# Mutating a minibinder against a DUF5666 domain

The target is a DUF5666 domain-containing protein from Planctomycetota.

Target sequence: MALAVGCSSKTPTASSATPSAENAQYFLTAEPAAAKSVVDAKKSAQDGEEVTLVGRIGGSESPFVAGRASFTVVDLSLVPCSERPGDSCTTPWDYCCDTDALPASTAVVKIVDGEGKTIAKDARKELGMKELQTVTVKGKAKRDEAGNLVVLTSAVFVKNTTN

Starting binder, 79 residues: MRVERILRRRVRRFKREGRKVLKKFKKDPKNFEIYLFLFKQFAKEMEKYKGSKEYKKYYRLLRKIFIDEYLRYLLEIDF

Folding the sequences together gives this model.
Amino acid sequence: MALAVGCSSKTPTASSATPSAENAQYFLTAEPAAAKSVVDAKKSAQDGEEVTLVGRIGGSESPFVAGRASFTVVDLSLVPCSERPGDSCTTPWDYCCDTDALPASTAVVKIVDGEGKTIAKDARKELGMKELQTVTVKGKAKRDEAGNLVVLTSAVFVKNTTN
Amino acid sequence: MRVERILRRRVRRFKREGRKVLKKFKKDPKNFEIYLFLFKQFAKEMEKYKGSKEYKKYYRLLRKIFIDEYLRYLLEIDF
Repeated sequence: MALAVGCSSKTPTASSATPSAENAQYFLTAEPAAAKSVVDAKKSAQDGEEVTLVGRIGGSESPFVAGRASFTVVDLSLVPCSERPGDSCTTPWDYCCDTDALPASTAVVKIVDGEGKTIAKDARKELGMKELQTVTVKGKAKRDEAGNLVVLTSAVFVKNTTN
Repeated sequence: MRVERILRRRVRRFKREGRKVLKKFKKDPKNFEIYLFLFKQFAKEMEKYKGSKEYKKYYRLLRKIFIDEYLRYLLEIDF
């Protein structure tokens, strides 16, 4: 009797089980075109200008922050430090062996709402992002006098690593 | 050894003092300039140990902390 199965599936208790569907809005299904490297974006993007960049999540031991959709990315030209035996780096994504190159090669990404406020969802724990993932973002550049770049975006593209 | 302990304490002190600077001058446009000045003061003081085998290790650590703590600050603020 198929009758009972169909009726059971309409129970609203399942509504508590799908936070990933709620979070789909923060992920792009197609990669934005013409992404710049982090290094190139830091050379050319002006404060307030729209920028598209690609980078790898990392650049510090903790590239995420608790409870917020904010993370750091590094230029793809930098190789994670995990390949060096005897290296004192605690993690492959902190790039401690490249401290001279990191300032020019690192940017911050924030997923923001329509008012420009960083959404209160942990990028790692709630959105499922991971260290060393390659991401592409399109958003508003924020620059300071030190040459730092923050990209304020509404959604991110996470590249598939099918290789 | 004693040089290693001195340098480790200096790096730890820089981390603590750097966090205070970034908190005190939160969203101040000059905060990075002030933070960079603090880093340069700590780096300068470490130069008296430049001939030691520990110096390169702890200078790299000082620079890494300088970079990481500023990134953490940027991760935490809203514009």

All structures and binding effects described here come from computation, and only experiments could confirm them.

## The binder's tail and third helix

Introduced into the starting design, P29G+D78G produces a large loss in predicted binding. Asp78, in the binder's C-terminal tail, forms a salt bridge with target Arg68 and hydrogen bonds with target Thr118, including its backbone. Glycine has no side chain for these jobs and only grazes target Lys110. Binder position 29, in a loop, goes from no stable contact to brushing target Glu145 and Ala146. The pose shifts, and the tail's lost polar bonds are a plausible cause, though the two mutations are not separated.

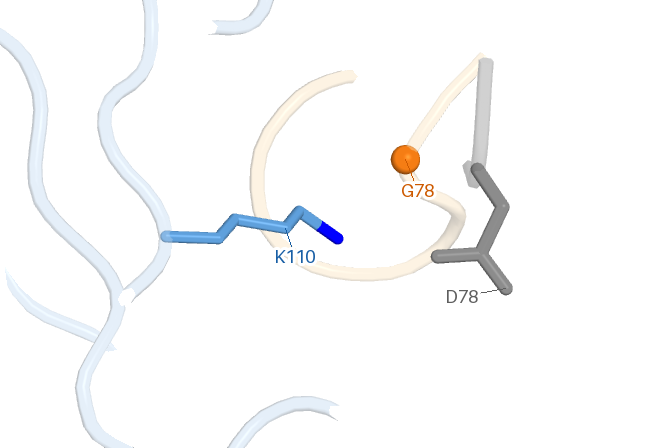
D78G near target Lys110, with the old binder laid onto the new pose, the old side chain in gray, the new residue in orange and the target in blue. Each close-up shows one of several predicted models, with close polar atoms joined by dashes; the text goes by what most predictions agree on, which may be fewer bonds.

With F32Y+L75I, the modelled association with the target seems to deteriorate sharply. Position 32, in the binder's second helix, rests against target Ala146 as either residue. Leu75, in the third helix, lies against target Val65, Ser70, Phe71, Thr72 and Val108, and its backbone hydrogen bonds to Ser70 and Lys110. Isoleucine keeps only Val65, Val108 and the Lys110 bond, and the pose moves. Branching next to the backbone may make it a poor fit here.

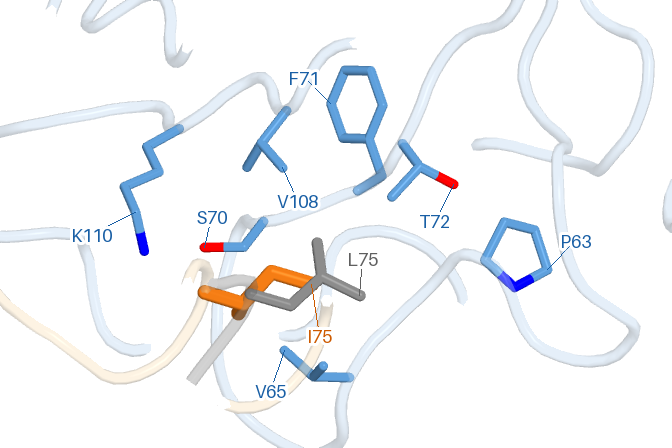
L75I with target Pro63, Val65, Ser70, Phe71, Thr72, Val108 and Lys110.

The R72Q+I77V variant shows reduced predicted binding. Binder position 72 is peripheral: arginine skims target Ser62, and glutamine skims Ser62, Phe64 and Val65. Tail residue 77 keeps its backbone hydrogen bond to target Lys110. Farther away, binder Lys64 trades a hydrogen bond to the backbone of target Asp94 for a salt bridge with that residue. These small changes do not clearly explain the loss.

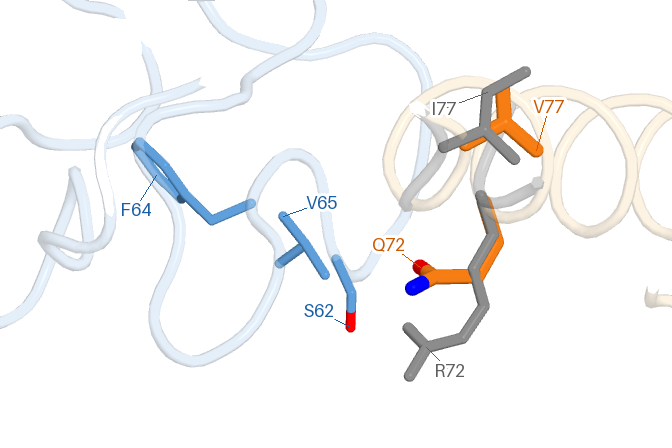
I77V and R72Q with target Ser62, Phe64 and Val65.

Placed in the baseline, which is still the starting design, L61K produces essentially no net change in predicted binding. Neither leucine nor lysine at this third-helix position makes lasting contact with the target, which probably explains why a new charge is tolerated. The mutation is not kept.

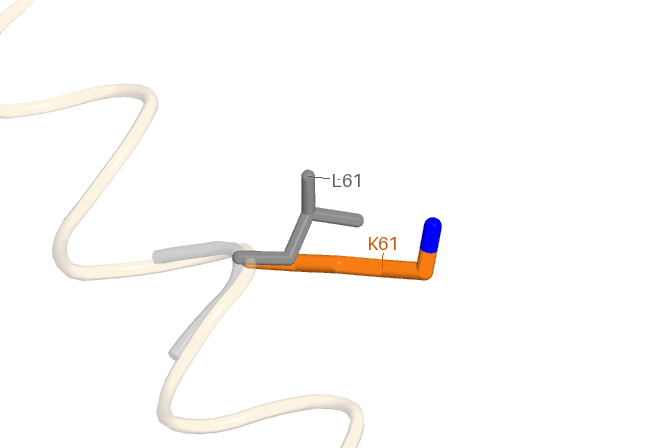
L61K, with no target residue close enough to be drawn.

With L71M+L75P, the computed association seems to hold. Binder Leu71 touches target Thr72 and Thr106, while the longer methionine reaches Gly59, Leu102 and Thr106. Pro75 gives up much of leucine's packing and the backbone bond to target Lys110, but contacts Pro63 and Thr72 and still bonds to Ser70. In the shifted pose, binder Tyr70 hydrogen bonds to target Asn148 and binder Leu74 meets target Thr72. New contacts may offset the lost ones, and the baseline stays as it is.

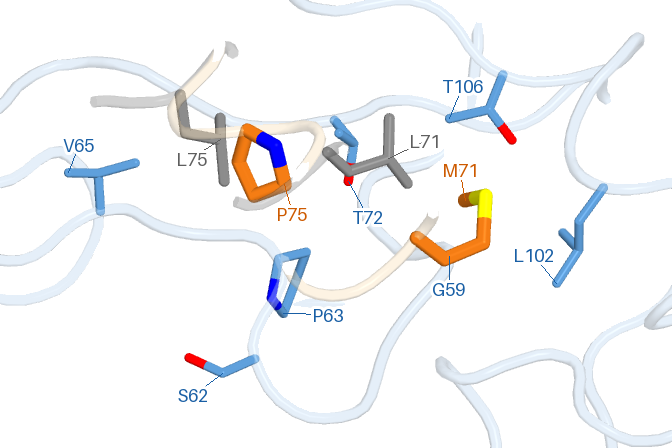
L75P and L71M with target Gly59, Ser62, Pro63, Val65, Thr72, Leu102 and Thr106.

The D78N variant shows weaker predicted binding. Asparagine is about the size of aspartate but has no charge. The salt bridge to target Arg68 and the hydrogen bonds to target Thr118 give way to glancing contact. Because this mutation stands alone, it suggests that the binder's tail needs the carboxylate itself, and that a similar shape is not enough.

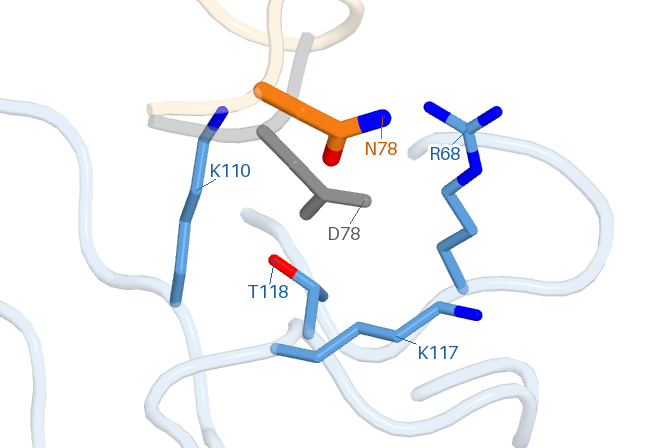
D78N with target Arg68, Lys110, Lys117 and Thr118.

## The target surface around Asp94 and Thr99

Introduced into the baseline, K64V produces a large loss in predicted binding. Binder Lys64 extends from the third helix along target Asp94, Cys96, Thr99 and Leu102, and hydrogen bonds to the backbone of Gly59 and Asp94. Lysine suits such a site because its long hydrocarbon stem can pack while its amino group donates to carbonyl oxygens. Valine, short and without a side-chain donor, retains only Thr99.

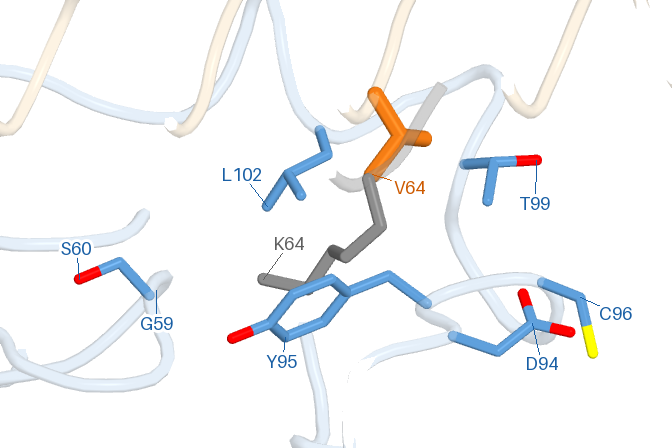
K64V with target Gly59, Ser60, Asp94, Tyr95, Cys96, Thr99 and Leu102.

With R63F, the modelled association seems to improve. Binder Arg63 has a salt bridge with target Asp100 and a hydrogen bond to the backbone of target Thr99. Phenylalanine gives up both and lies against Thr99, while binder Tyr70 loses its hydrogen bond to target Asp144. The lost bonds alone would suggest the opposite result. Salt bridges exposed to water often contribute little, however, and covering this surface with a ring may be worth more. R63F enters the baseline.

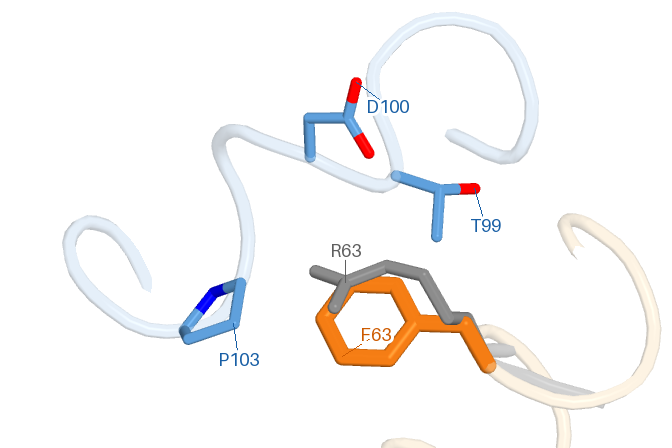
R63F with target Thr99, Asp100 and Pro103.

The D68W variant shows reduced predicted binding. Binder Asp68, a helical turn beyond Lys64, touches target Ser60. Tryptophan adds contact with target Glu61 and Asp94 and a hydrogen bond to the Gly59 backbone. Meanwhile, binder Lys64 loses its bond to the Asp94 backbone and its packing against Cys96 and Leu102. The bulky ring appears to gain its contacts at the expense of a more valuable neighbor.

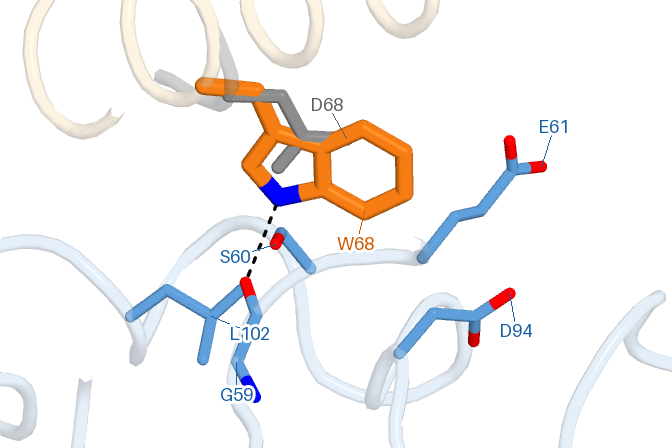
D68W with target Gly59, Ser60, Glu61, Asp94 and Leu102.

Added to the baseline, I67V produces a loss in predicted binding. Binder Ile67 lies against Leu102 and Pro103, a nonpolar patch on a target helix. Valine, one carbon smaller, reaches only Pro103. Nearby, binder Lys64 also loses Leu102 and its bond to the Asp94 backbone, so isoleucine may both fill this space and help seat the lysine.

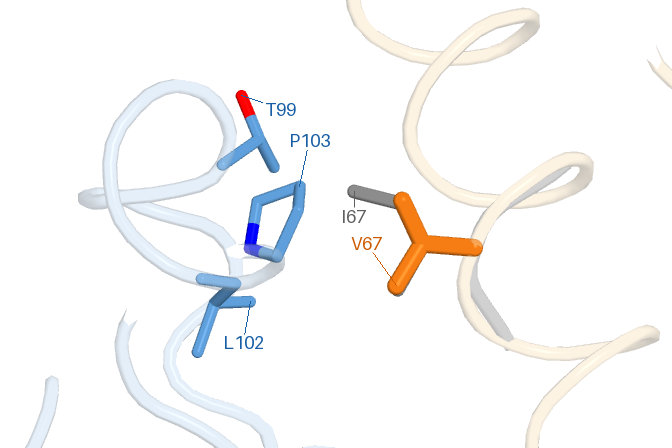
I67V with target Thr99, Leu102 and Pro103.

## The target's strands and neighboring loops

With F32M+D78A, the computed association seems to deteriorate greatly. Binder Met32 does not maintain the ring's contact with target Ala146. Binder Ala78 makes a backbone hydrogen bond to target Lys110 but lacks aspartate's links to Arg68 and Thr118. The pose shifts, and binder Lys64 loses part of its hold. Either mutation could contribute, though the result agrees with the earlier losses on replacing Asp78.

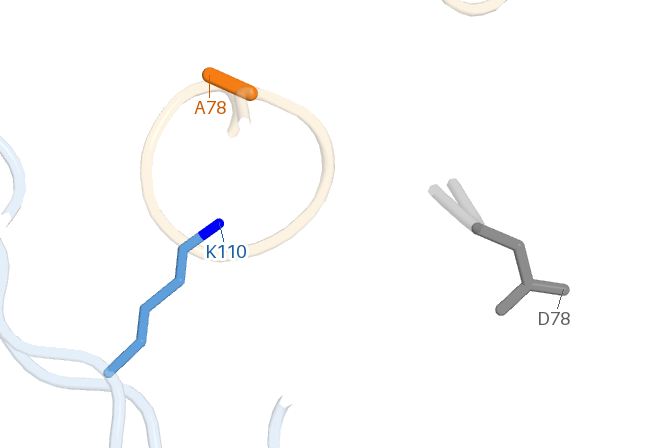
D78A near target Lys110, with the old binder laid onto the new pose.

The F32Y+L75M variant shows improved predicted binding. Binder Tyr32 keeps the contact with target Ala146. Met75 retains all of leucine's packing partners and adds target Pro63 and Phe64. Its backbone now bonds to target Arg68 in place of Ser70, while still holding Lys110, and the backbone of binder Glu76 also bonds to Arg68. A flexible, unbranched chain seems to suit this surface between loop and strands. F32Y also appeared in the unfavorable pairing with L75I, which points toward position 75 as the difference, although the baseline has since gained Phe63. Both mutations are carried forward.

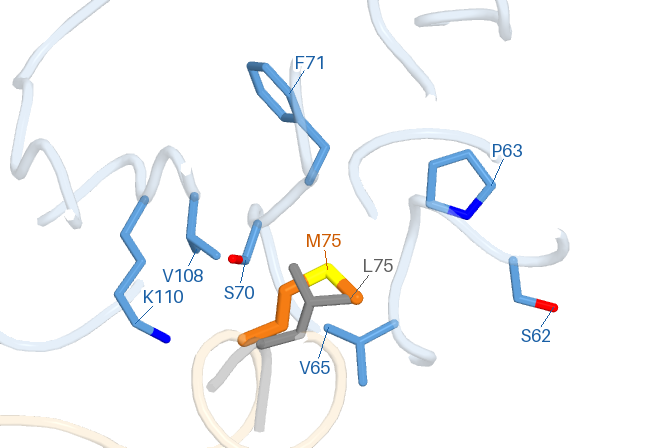
L75M with target Ser62, Pro63, Val65, Ser70, Phe71, Val108 and Lys110.

Introduced into this baseline, L61K+L71N produces a gain in predicted binding. Binder Lys61 again makes no stable contact. Binder Asn71 stays against target Thr72 and exchanges Thr106 for Val108. Elsewhere, binder Lys64 gains packing and a salt bridge with target Asp94, although binder Asp68 also comes near that like charge. L61K was neutral on its own earlier, so L71N is the likelier contributor, perhaps because a smaller side chain lets the helix settle differently. It is not tested alone, and both mutations join the baseline.

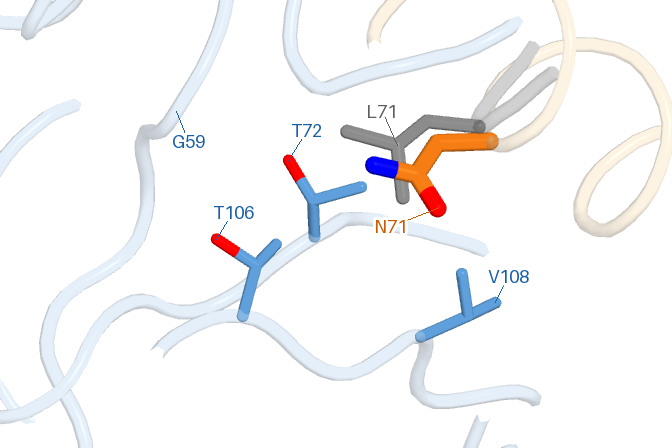
L71N with target Gly59, Thr72, Thr106 and Val108.

## Both ends of the third helix's contact face

With K64E+I67L, the modelled association seems to deteriorate severely. Binder Glu64 loses lysine's packing, its hydrogen bonds to the target backbone and its salt bridge, and places a negative charge near target Asp94. Binder position 67 moves its contact from target Pro103 to Leu102, and binder Asp68 leaves target Ser60. The charge reversal is the probable main cause, in line with K64V, but I67L may add to it.

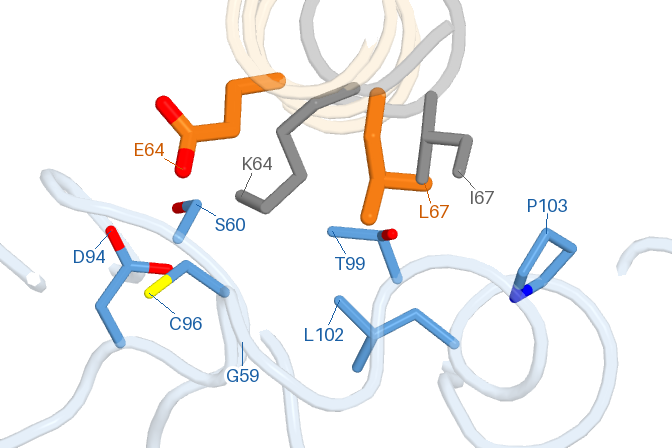
K64E and I67L with target Gly59, Ser60, Asp94, Cys96, Thr99, Leu102 and Pro103.

The Y32F+M75L variant, which restores two starting residues, shows greatly reduced predicted binding. Binder Phe32 now has no lasting contact with target Ala146. Leu75 does not reach target Pro63 or Phe64, and the backbone bonds from binder positions 75 and 76 to target Arg68 disappear. Binder Asn71 also loses target Val108, and binder Asp78 loses target Lys117. This supports the value of Tyr32 and Met75 as a pair without dividing the credit.

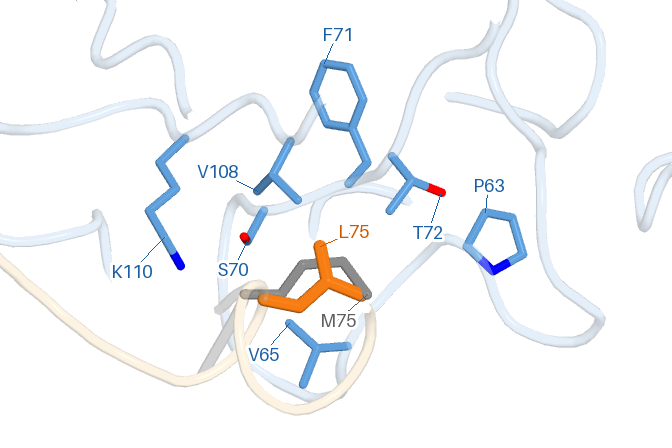
M75L with target Pro63, Val65, Ser70, Phe71, Thr72, Val108 and Lys110.

Introduced into the baseline, R72Q+M75N produces a large loss in predicted binding. Binder Arg72 by now rests against target Val65, which glutamine only brushes. Asn75 hydrogen bonds to target Ser70, Thr72 and the Phe71 backbone, but loses Pro63, Phe64 and the Arg68 bond. Binder Asn71 also comes away from target Thr72 and Val108. The new hydrogen bonds may not repay the cost of stripping water from an amide on this partly nonpolar surface, though R72Q could share the blame.

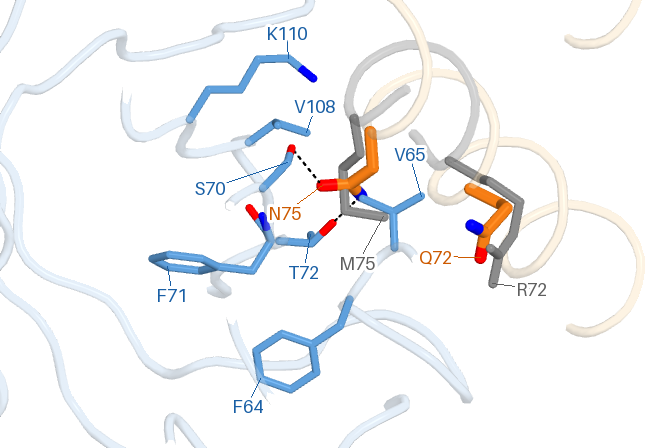
M75N and R72Q with target Phe64, Val65, Ser70, Phe71, Thr72, Val108 and Lys110.

## What the target favors

The best design carries F32Y+L61K+R63F+L71N+L75M. Its predicted binding is far better than that of the starting design, and its interface is modelled with confidence.

Best design: MRVERILRRRVRRFKREGRKVLKKFKKDPKNYEIYLFLFKQFAKEMEKYKGSKEYKKYYRKLFKIFIDEYNRYLMEIDF

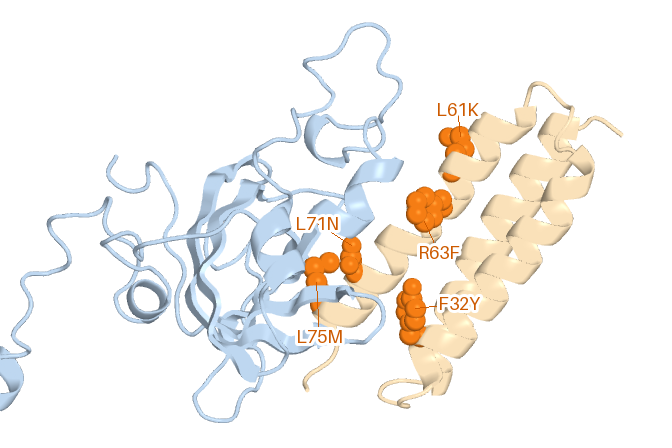
The whole final complex, with the target in pale blue, the binder in pale orange and the side chains that differ from the start as orange spheres.

The predictions favor an interface carried by the binder's third helix and tail, with an oppositely charged partner for each of two target sites. Binder position 64 wants lysine, long enough to reach the target's Gly59 and Asp94 backbone and positive to match Asp94. Position 78 wants aspartate for target Arg68 and Thr118. Beside the lysine, the models prefer phenylalanine at 63 and isoleucine at 67, over the target surface around Thr99 and Pro103.

At binder position 75, methionine is favored, spanning target Pro63 to Val65 and the adjoining strands. It is accompanied by Tyr32 against target Ala146 and Asn71 against target Thr72 and Val108, though each of these three is supported only by paired mutations. Binder Leu74, Met75 and Ile77 hold target Lys110 through their backbones, and position 61 accepts either leucine or lysine.

The predictions argue against shortening or reversing the charge of Lys64, neutralizing Asp78, trimming Ile67 or placing a bulky ring at 68. Isoleucine or asparagine at 75 and glutamine at 72 appear only in unfavorable pairs, while proline at 75 breaks even alongside Met71. Extra contacts and hydrogen bonds do not by themselves improve predicted binding, especially when a neighboring residue loses its own hold on the target.